Q: What surface does this 64-residue minibinder cover on its target, a PDC sensor domain-containing protein from Oligoflexus sp.?

The target sequence is: MILQRLLPAFLWVMAILPFEARALDMTADQSKKLEVLIKQVNDWAKNPELVAAVRDYNSKGRASTQDMDQDKWATLTIMDPIVKDLRSNATAKFLQNKKSEVMSEGFVSGADGTKVGFLSKTSNWSHKGKPKHDEPMAGKTWIGQPEKDASTGLSQVQFALPILDAGQPIGSLVIGVAVNKL

The starting binder is: SANNDLIEEIDRIMDSGASPEQKERMLRQAEQEFRRQHGPDAMDDQAREVLREALKIARRRQQQ

Co-folded model of the target and the binder:
């Protein structure tokens, strides 16, 4: 009874394998700084310029990406005109003006998970079906697990916020954070 | 920001009518000036990626 409640194997596993590794990824101070950062980014997600850009994209689409799919997206580089536009448009400039040194990634998706604008080209054209988009579309903040880069030993974490138009989720904002810079 | 300004300059160089050799020289000059003004570690990942791809394109076009 006590052994099952304490689960010596469960605690032993947590202390030795998964819990110990995850505890090494973020300190209490870093977690607090992340919390502050999420609050600041939540103010961005409410910004009227950003909300209007996402609303307009959802309504009108974009002729240059109308037939985009993941196979085509994977062939593009950051110098291709379609990608250059998405990293230099009004939404991208909004992100550029707001970003801080700790942010390694930033992108905005419309309701269908396709890209409105970003700091850097994403691997996926659409994030529909993934938690970083689907949770915000359900009105929820999503925080990913800290992931350790095996080559550097440095941890990175993503979080995602809903972009709300009159209380309705119309898109998602994802920020990637270099944990070692928190 | 300085990194955003650098990215805009790289894009301007690549959109110009300069030869591939001239573009490579202009890209290297822009990189050197950025490092002189802001230090050797000031370039962020986005600017570094844009510069790397631009140099790759300019060098490839010189071989044609």
């Amino acid at each position: 009874m006590i052994l099952q409640r304490l689960l010596p194997a469960f605690l032993w596993v947590m202390a030795i394998l998964p819990f110990e590794a995850r505890a090494l990824d973020m300190t209490a101070d870093q977690s607090k700084k992340l919390e502050v950062l999420i609050k600041q980014v939540n103010d961005w997600a409410k910004n009227p310029e950003l909300v209007a850009a996402v609303r307009d994209y959802n309504s009108k689409g974009r002729a240059s990406t109308q037939d985009m799919d993941q196979d085509k997206w994977a062939t593009l580089t950051i110098m291709d005109p379609i990608v250059k536009d998405l990293r230099s448009n009004a939404t991208a400039k909004f992100l550029q003006n707001k970003k801080s040194e700790v942010m390694s990634e930033g992108f905005v998706s419309g309701a269908d998970g396709t890209k409105v604008g970003f700091l850097s080209k994403t691997s996926n054209w659409s994030h529909k079906g993934k938690p970083k988009h689907d949770e915000p579309m359900a009105g929820k903040t999503w925080i990913g697990q800290p992931e350790k880069d095996a080559s550097t030993g440095l941890s990175q974490v993503q979080f995602a916020l809903p972009i709300l138009d009159a209380g309705q989720p119309i898109g998602s904002l994802v920020i990637g954070v270099a944990v070692n810079k928190l | 920001s300085a990194n955003n300004d650098l990215i805009e300059e790289i894009d301007r160089i690549m959109d110009s009518g300069a030869s591939p050799e001239q573009k490579e020289r202009m890209l290297r000059q822009a990189e050197q000036e950025f490092r002189r003004q802001h230090g050797p570690d000031a370039m962020d990942d986005q600017a570094r990626e844009v510069l790397r791809e631009a140099l790759k394109i300019a060098r490839r076009r010189q071989q044609q």

A: It covers hydrophobic loop residues, I78, M79 and L119, and the positively charged K84, R87 and K99. On the binder's first helix, N4 meets target Q96, M14 meets M79, and D11 and D15 form salt bridges with R87 and K84, respectively. Binder loop residue D44 pairs with K99. On the third helix, Q46 lies against target L119, while E49, V50, E53 and I57 line the loop from T77 to M79. All structures and binding effects here are computed, not measured.

Q: Does the mutant with D15F and I57T reduce the binder's hold?

A: Yes, the predicted hold is far weaker, with no reliable bound arrangement. Phenylalanine cannot replace D15's salt bridge to target K84, and threonine offers target M79 less hydrophobic surface than isoleucine. The starting design remains the baseline.

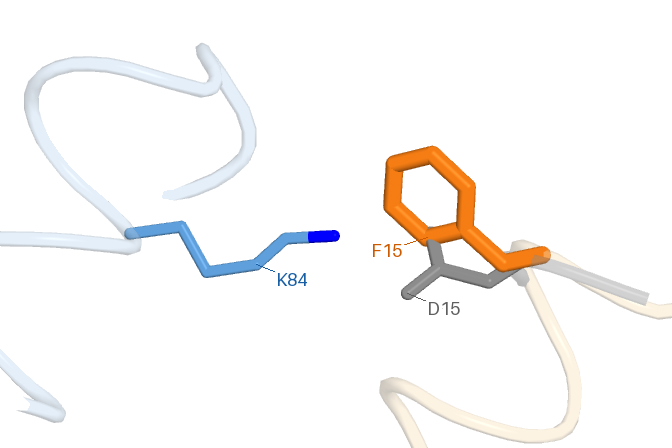
D15F overlaid on the earlier pose near target K84, with the old side chain gray, the new one orange and target residues blue. Only one of the repeated predictions is pictured each time, with dashes for its possible hydrogen bonds; a bond that most other predictions lack is treated as absent in the text.

Q: How would you classify the effect of E53L with I57R?

A: A large decrease in predicted binding. In the baseline, E53 rests against target T77 and I78, and I57 against M79. Arginine may suit that hydrophobic neighbor poorly, but the mutant cannot be placed well enough to tell.

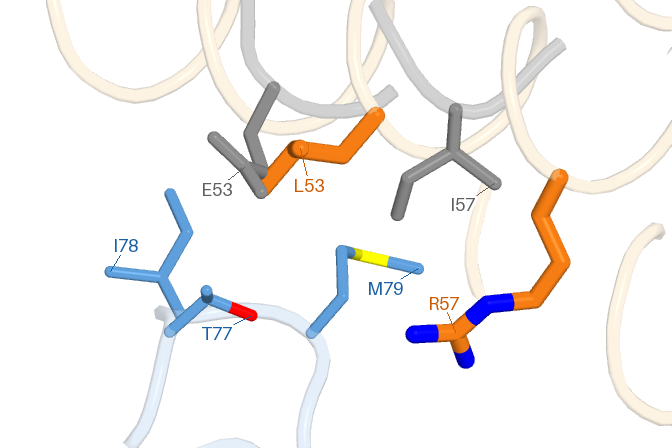
E53L and I57R beside target T77, I78 and M79.

Q: Should D11Q with Q46K be avoided?

A: Yes, predicted binding drops sharply, leaving no clear pose. D11 loses the charge that pairs with target R87. Q46, which hydrogen-bonds to the backbone of target L119, becomes positive near an already basic surface. Either could hurt.

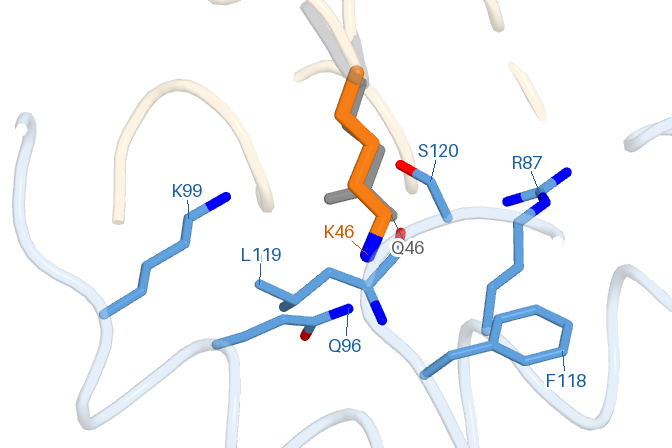
Q46K overlaid on the earlier pose near target R87, K99 and L119.

Q: Is binding lower or higher after D11P and I57L?

A: Much lower in the prediction, and the placement is uncertain. Proline removes the salt bridge to target R87 and may distort the first helix, while leucine reshapes the side chain facing target M79.

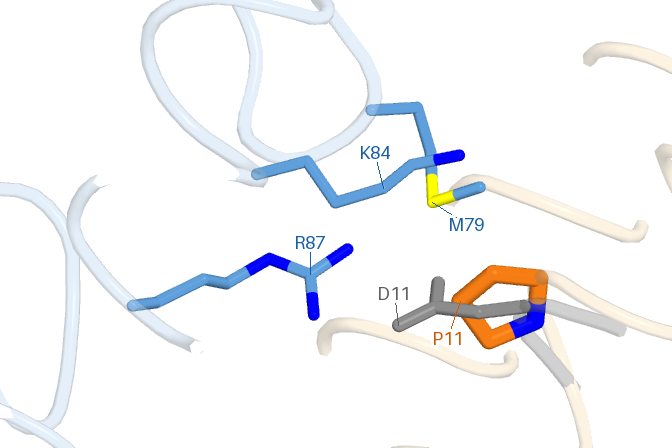
D11P overlaid on the earlier pose near target M79, K84 and R87.

Q: Do D15N and A54L loosen the hold?

A: Yes, the modelled hold weakens greatly, and no dependable pose emerges. Asparagine lacks the charge that pairs with target K84. A54 has no steady target contact, so the contacts say little about leucine's part.

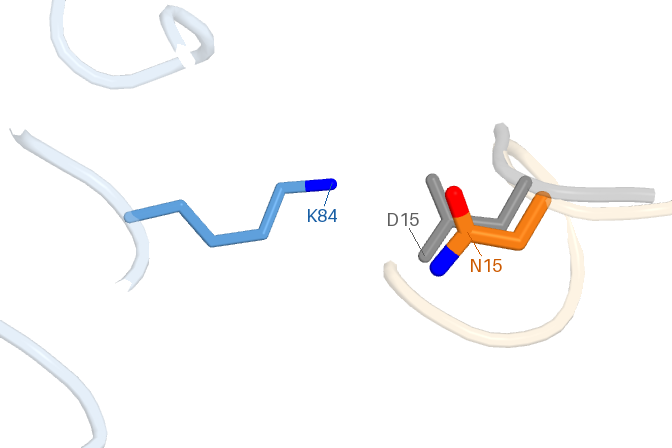
D15N overlaid on the earlier pose beside target K84.

Q: Is binding increased, decreased or unchanged with D11Y and I57F?

A: Greatly decreased, by the prediction. Aromatic rings replace both the acid paired with target R87 and the isoleucine against M79. Lost charge or crowding could be responsible, though the new contacts are unresolved.

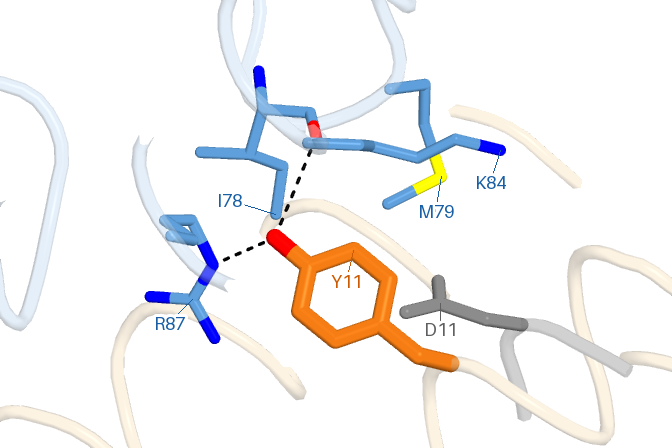
D11Y among target I78, M79, K84 and R87.

Q: Is V50F an edit to avoid?

A: No, it boosts predicted binding, and this mutant becomes the baseline. Valine touches only target I78, whereas phenylalanine also reaches R87. The ring probably fills more of the space between them, and aromatic faces pair well with arginine. Elsewhere, binder N4 trades packing against target Q96 for hydrogen bonds to its backbone and to K99, and binder D45 meets S104. Binder D11 and E49 stop packing against K84 and I78, respectively.

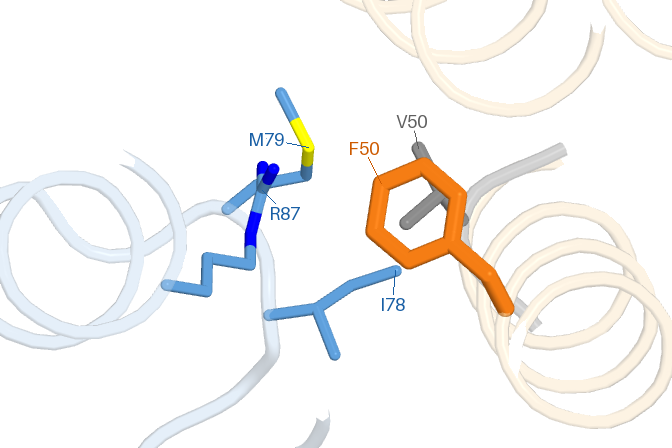
V50F beside target I78, M79 and R87.

Q: Do I7L and F50Y leave binding lower or higher?

A: Far lower, as modelled, with no settled pose. Tyrosine adds a hydroxyl that may fit poorly where F50 meets target I78 and R87. I7 only grazes target K99, but leucine could alter the binder's own packing.

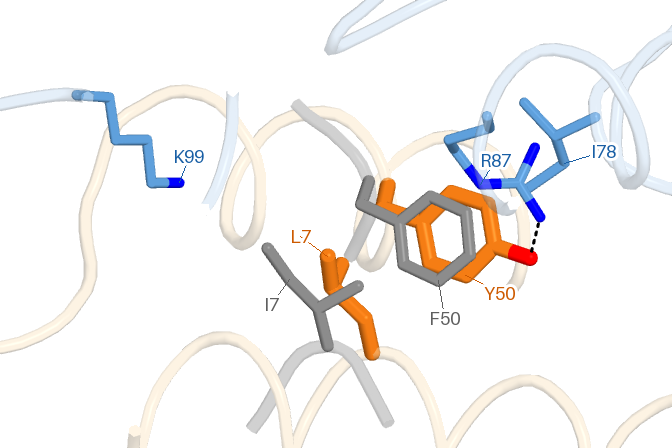
F50Y and I7L with target I78, R87 and K99.

Q: Does D44E with E53Y weaken the grip?

A: Yes, the expected grip is much weaker, and the mutant has no convincing placement. Glutamate keeps D44's charge, but its extra length could misalign the salt bridge to target K99. Tyrosine may be too bulky where E53 meets target I78.

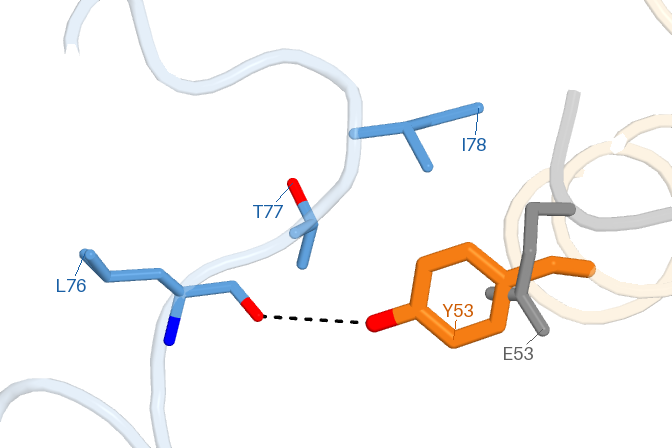
E53Y beside target L76, T77 and I78.

Q: How do you classify F50M with I57E?

A: As a decrease in predicted binding. Methionine keeps target I78 and R87 and adds M79, and binder E49 gains a hydrogen bond to S120. However, I57 in the baseline rests on target I78 and M79, while glutamate only brushes M79. That lost hydrophobic cover may outweigh the gains, though losing the ring could also matter.

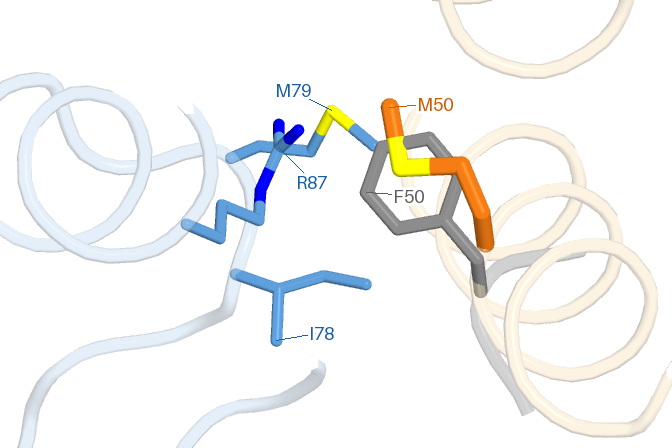
F50M among target I78, M79 and R87.

Q: Should a designer steer clear of D15N with E49M?

A: Yes, computed binding falls steeply, without a trustworthy pose. E49 hardly reaches target S120, so D15's salt bridge to K84 is the more obvious loss, although this pair cannot separate the two.

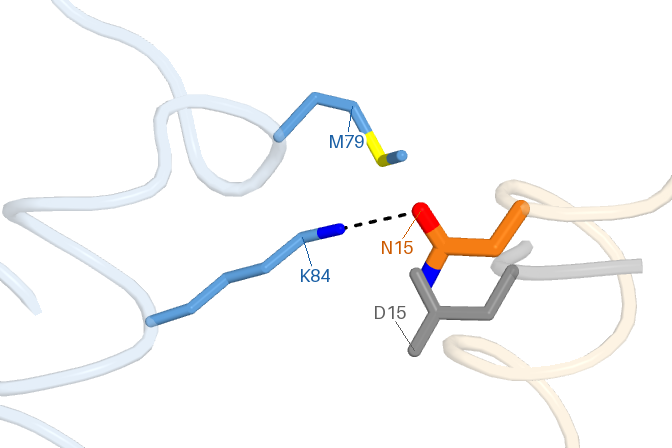
D15N near target M79 and K84.

Q: Is binding lower or higher with Q46L and F50D?

A: Lower, the prediction says. Leucine gives up hydrogen bonds to target K99 and the L119 backbone, and lies against K99, S104 and L119. Aspartate forms a salt bridge with target R87 but leaves I78, suggesting that a new charge pair may not repay lost hydrophobic contact.

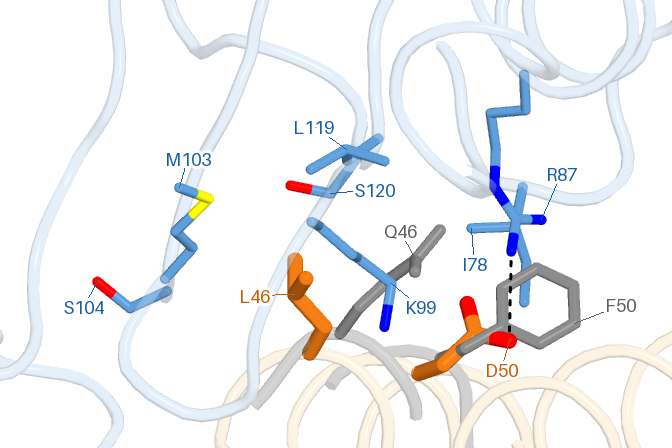
Q46L and F50D with target I78, R87, K99, S104 and L119.

Q: Does D15N alone reduce the hold?

A: Yes, the predicted hold is greatly reduced. The salt bridge to target K84 gives way to glancing contact with K84 and M79. Binder D11 picks up a salt bridge to K84, but N4 loses its bond to the Q96 backbone and I57 slips off M79. Since asparagine is about the size of aspartate, the charge appears to be what matters.

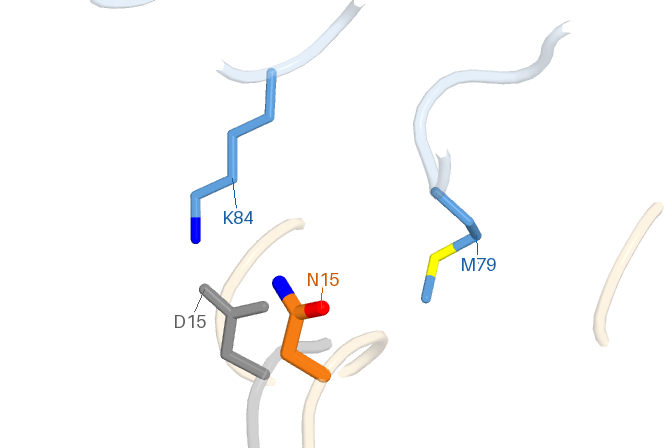
D15N with target M79 and K84.

Q: Would you class binding after D45P and E49N as increased, decreased or unchanged?

A: Increased in the prediction, so both edits join the baseline. D45 touches target S104 and forms a salt bridge with K181; proline gives up that bridge, keeps S104 and adds M103. Proline often suits the start of a helix and may steady the third one here. Position 49 only skims target S120 either way, and binder N4 loses its bond to the Q96 backbone. Neither edit can be credited alone.

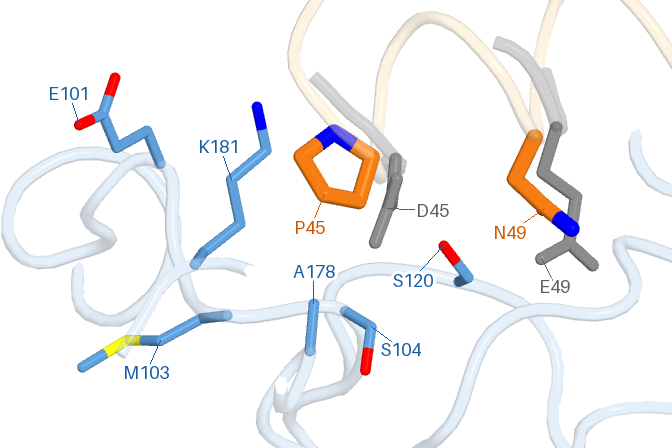
D45P and E49N near target M103, S104, S120 and K181.

Q: Should M43I with Q46I be avoided?

A: No, predicted binding improves, and both are carried forward. Isoleucine at 46 exchanges hydrogen bonds to target K99 and the L119 backbone for packing across M103, S104, E105 and L119, while binder P45 gains contact with K181. This patch may favor a branched hydrophobic side chain. Position 43 makes no steady target contact before or after, but an indirect contribution remains possible.

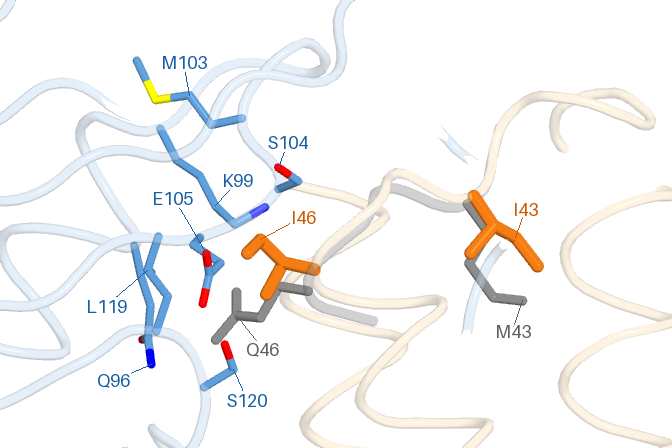
Q46I and M43I with target K99, M103, S104, E105 and L119.

Q: Do R48K and F50L move binding lower or higher?

A: Neither; predicted binding is essentially the same, and the baseline stays. Leucine reaches target I78 and R87 as phenylalanine does, so a ring seems unnecessary. Lysine drops a faint contact with target L154, and binder I57 loses contact with T77.

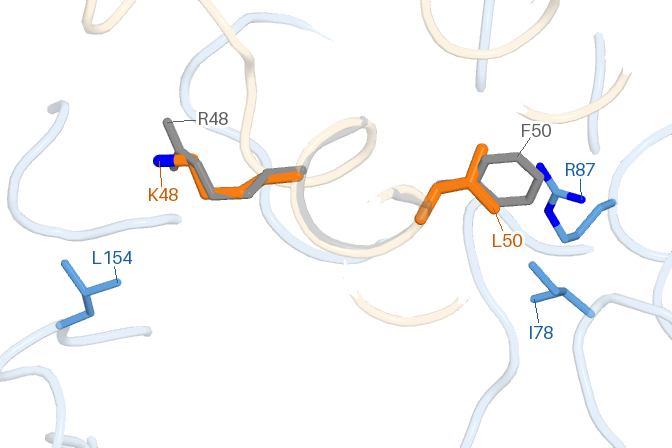
F50L and R48K with target I78, R87 and L154.

Q: Is the hold reduced by D15P and E53L?

A: Yes, the computed hold is far weaker, and no pose is reliable. Proline removes the salt bridge to target K84 and may disturb the first helix. That could suffice, so leucine's effect beside target I78 remains unknown.

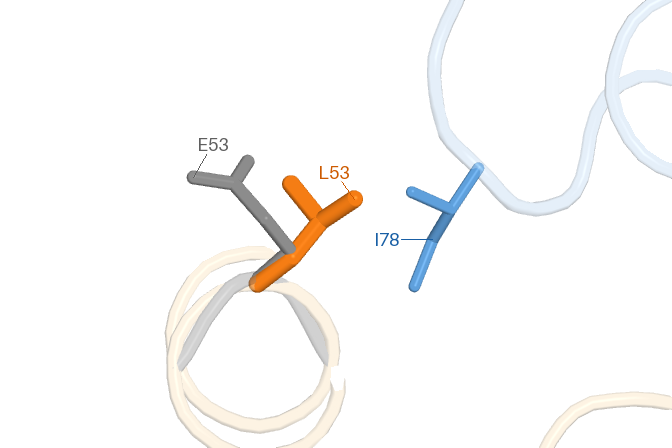
E53L overlaid on the earlier pose beside target I78.

Q: How would you classify N4S with D11Q?

A: Predicted binding is decreased. The shorter serine loses N4's hydrogen bonds to target K99 and the Q96 backbone. Glutamine hydrogen-bonds to target R87 and the I78 backbone and touches K84, but forfeits the salt bridge to R87. The new contacts apparently fail to offset the combined losses.

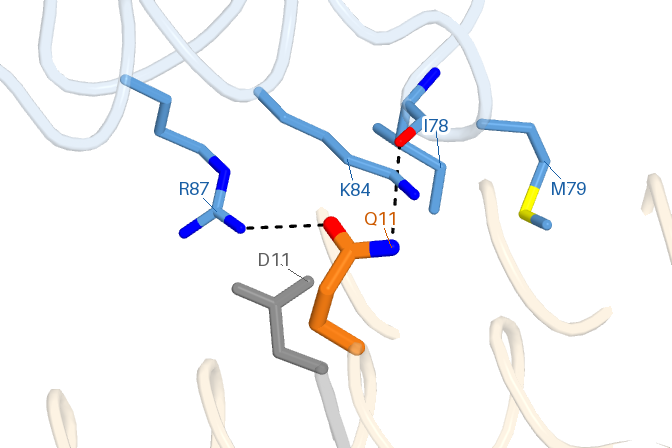
D11Q among target I78, M79, K84 and R87.

Q: Which design comes out best overall?

A: The one carrying M43I, D45P, Q46I, E49N and V50F. It is predicted to bind far better than the start, with a confidently modelled interface.

Its sequence is: SANNDLIEEIDRIMDSGASPEQKERMLRQAEQEFRRQHGPDAIDPIARNFLREALKIARRRQQQ

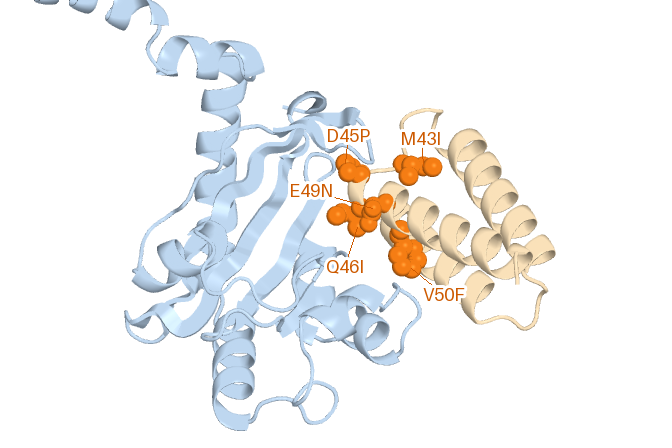
The final complex, with the target pale blue, the binder pale orange and side chains that differ from the start as orange spheres.

Q: What does this target want from a binder?

A: The predictions favor hydrophobic packing flanked by acids. Binder D15, D11 and D44 pair with target K84, R87 and K99, respectively, with the clearest evidence for D15, and N4 adds hydrogen bonds to Q96 and K99. Position 50 favors a large nonpolar side chain spanning target I78 and R87, either phenylalanine or, apparently, leucine. Binder M14, E53 and I57 cover the loop from T77 to M79, while P45 and I46, each introduced alongside another edit, sit against target M103 and S104.

The predictions argue against neutralizing D15. Less firmly, because the edits come in pairs, they disfavor replacing D11, E53 or I57, putting polar groups at position 50, and introducing proline into the first helix.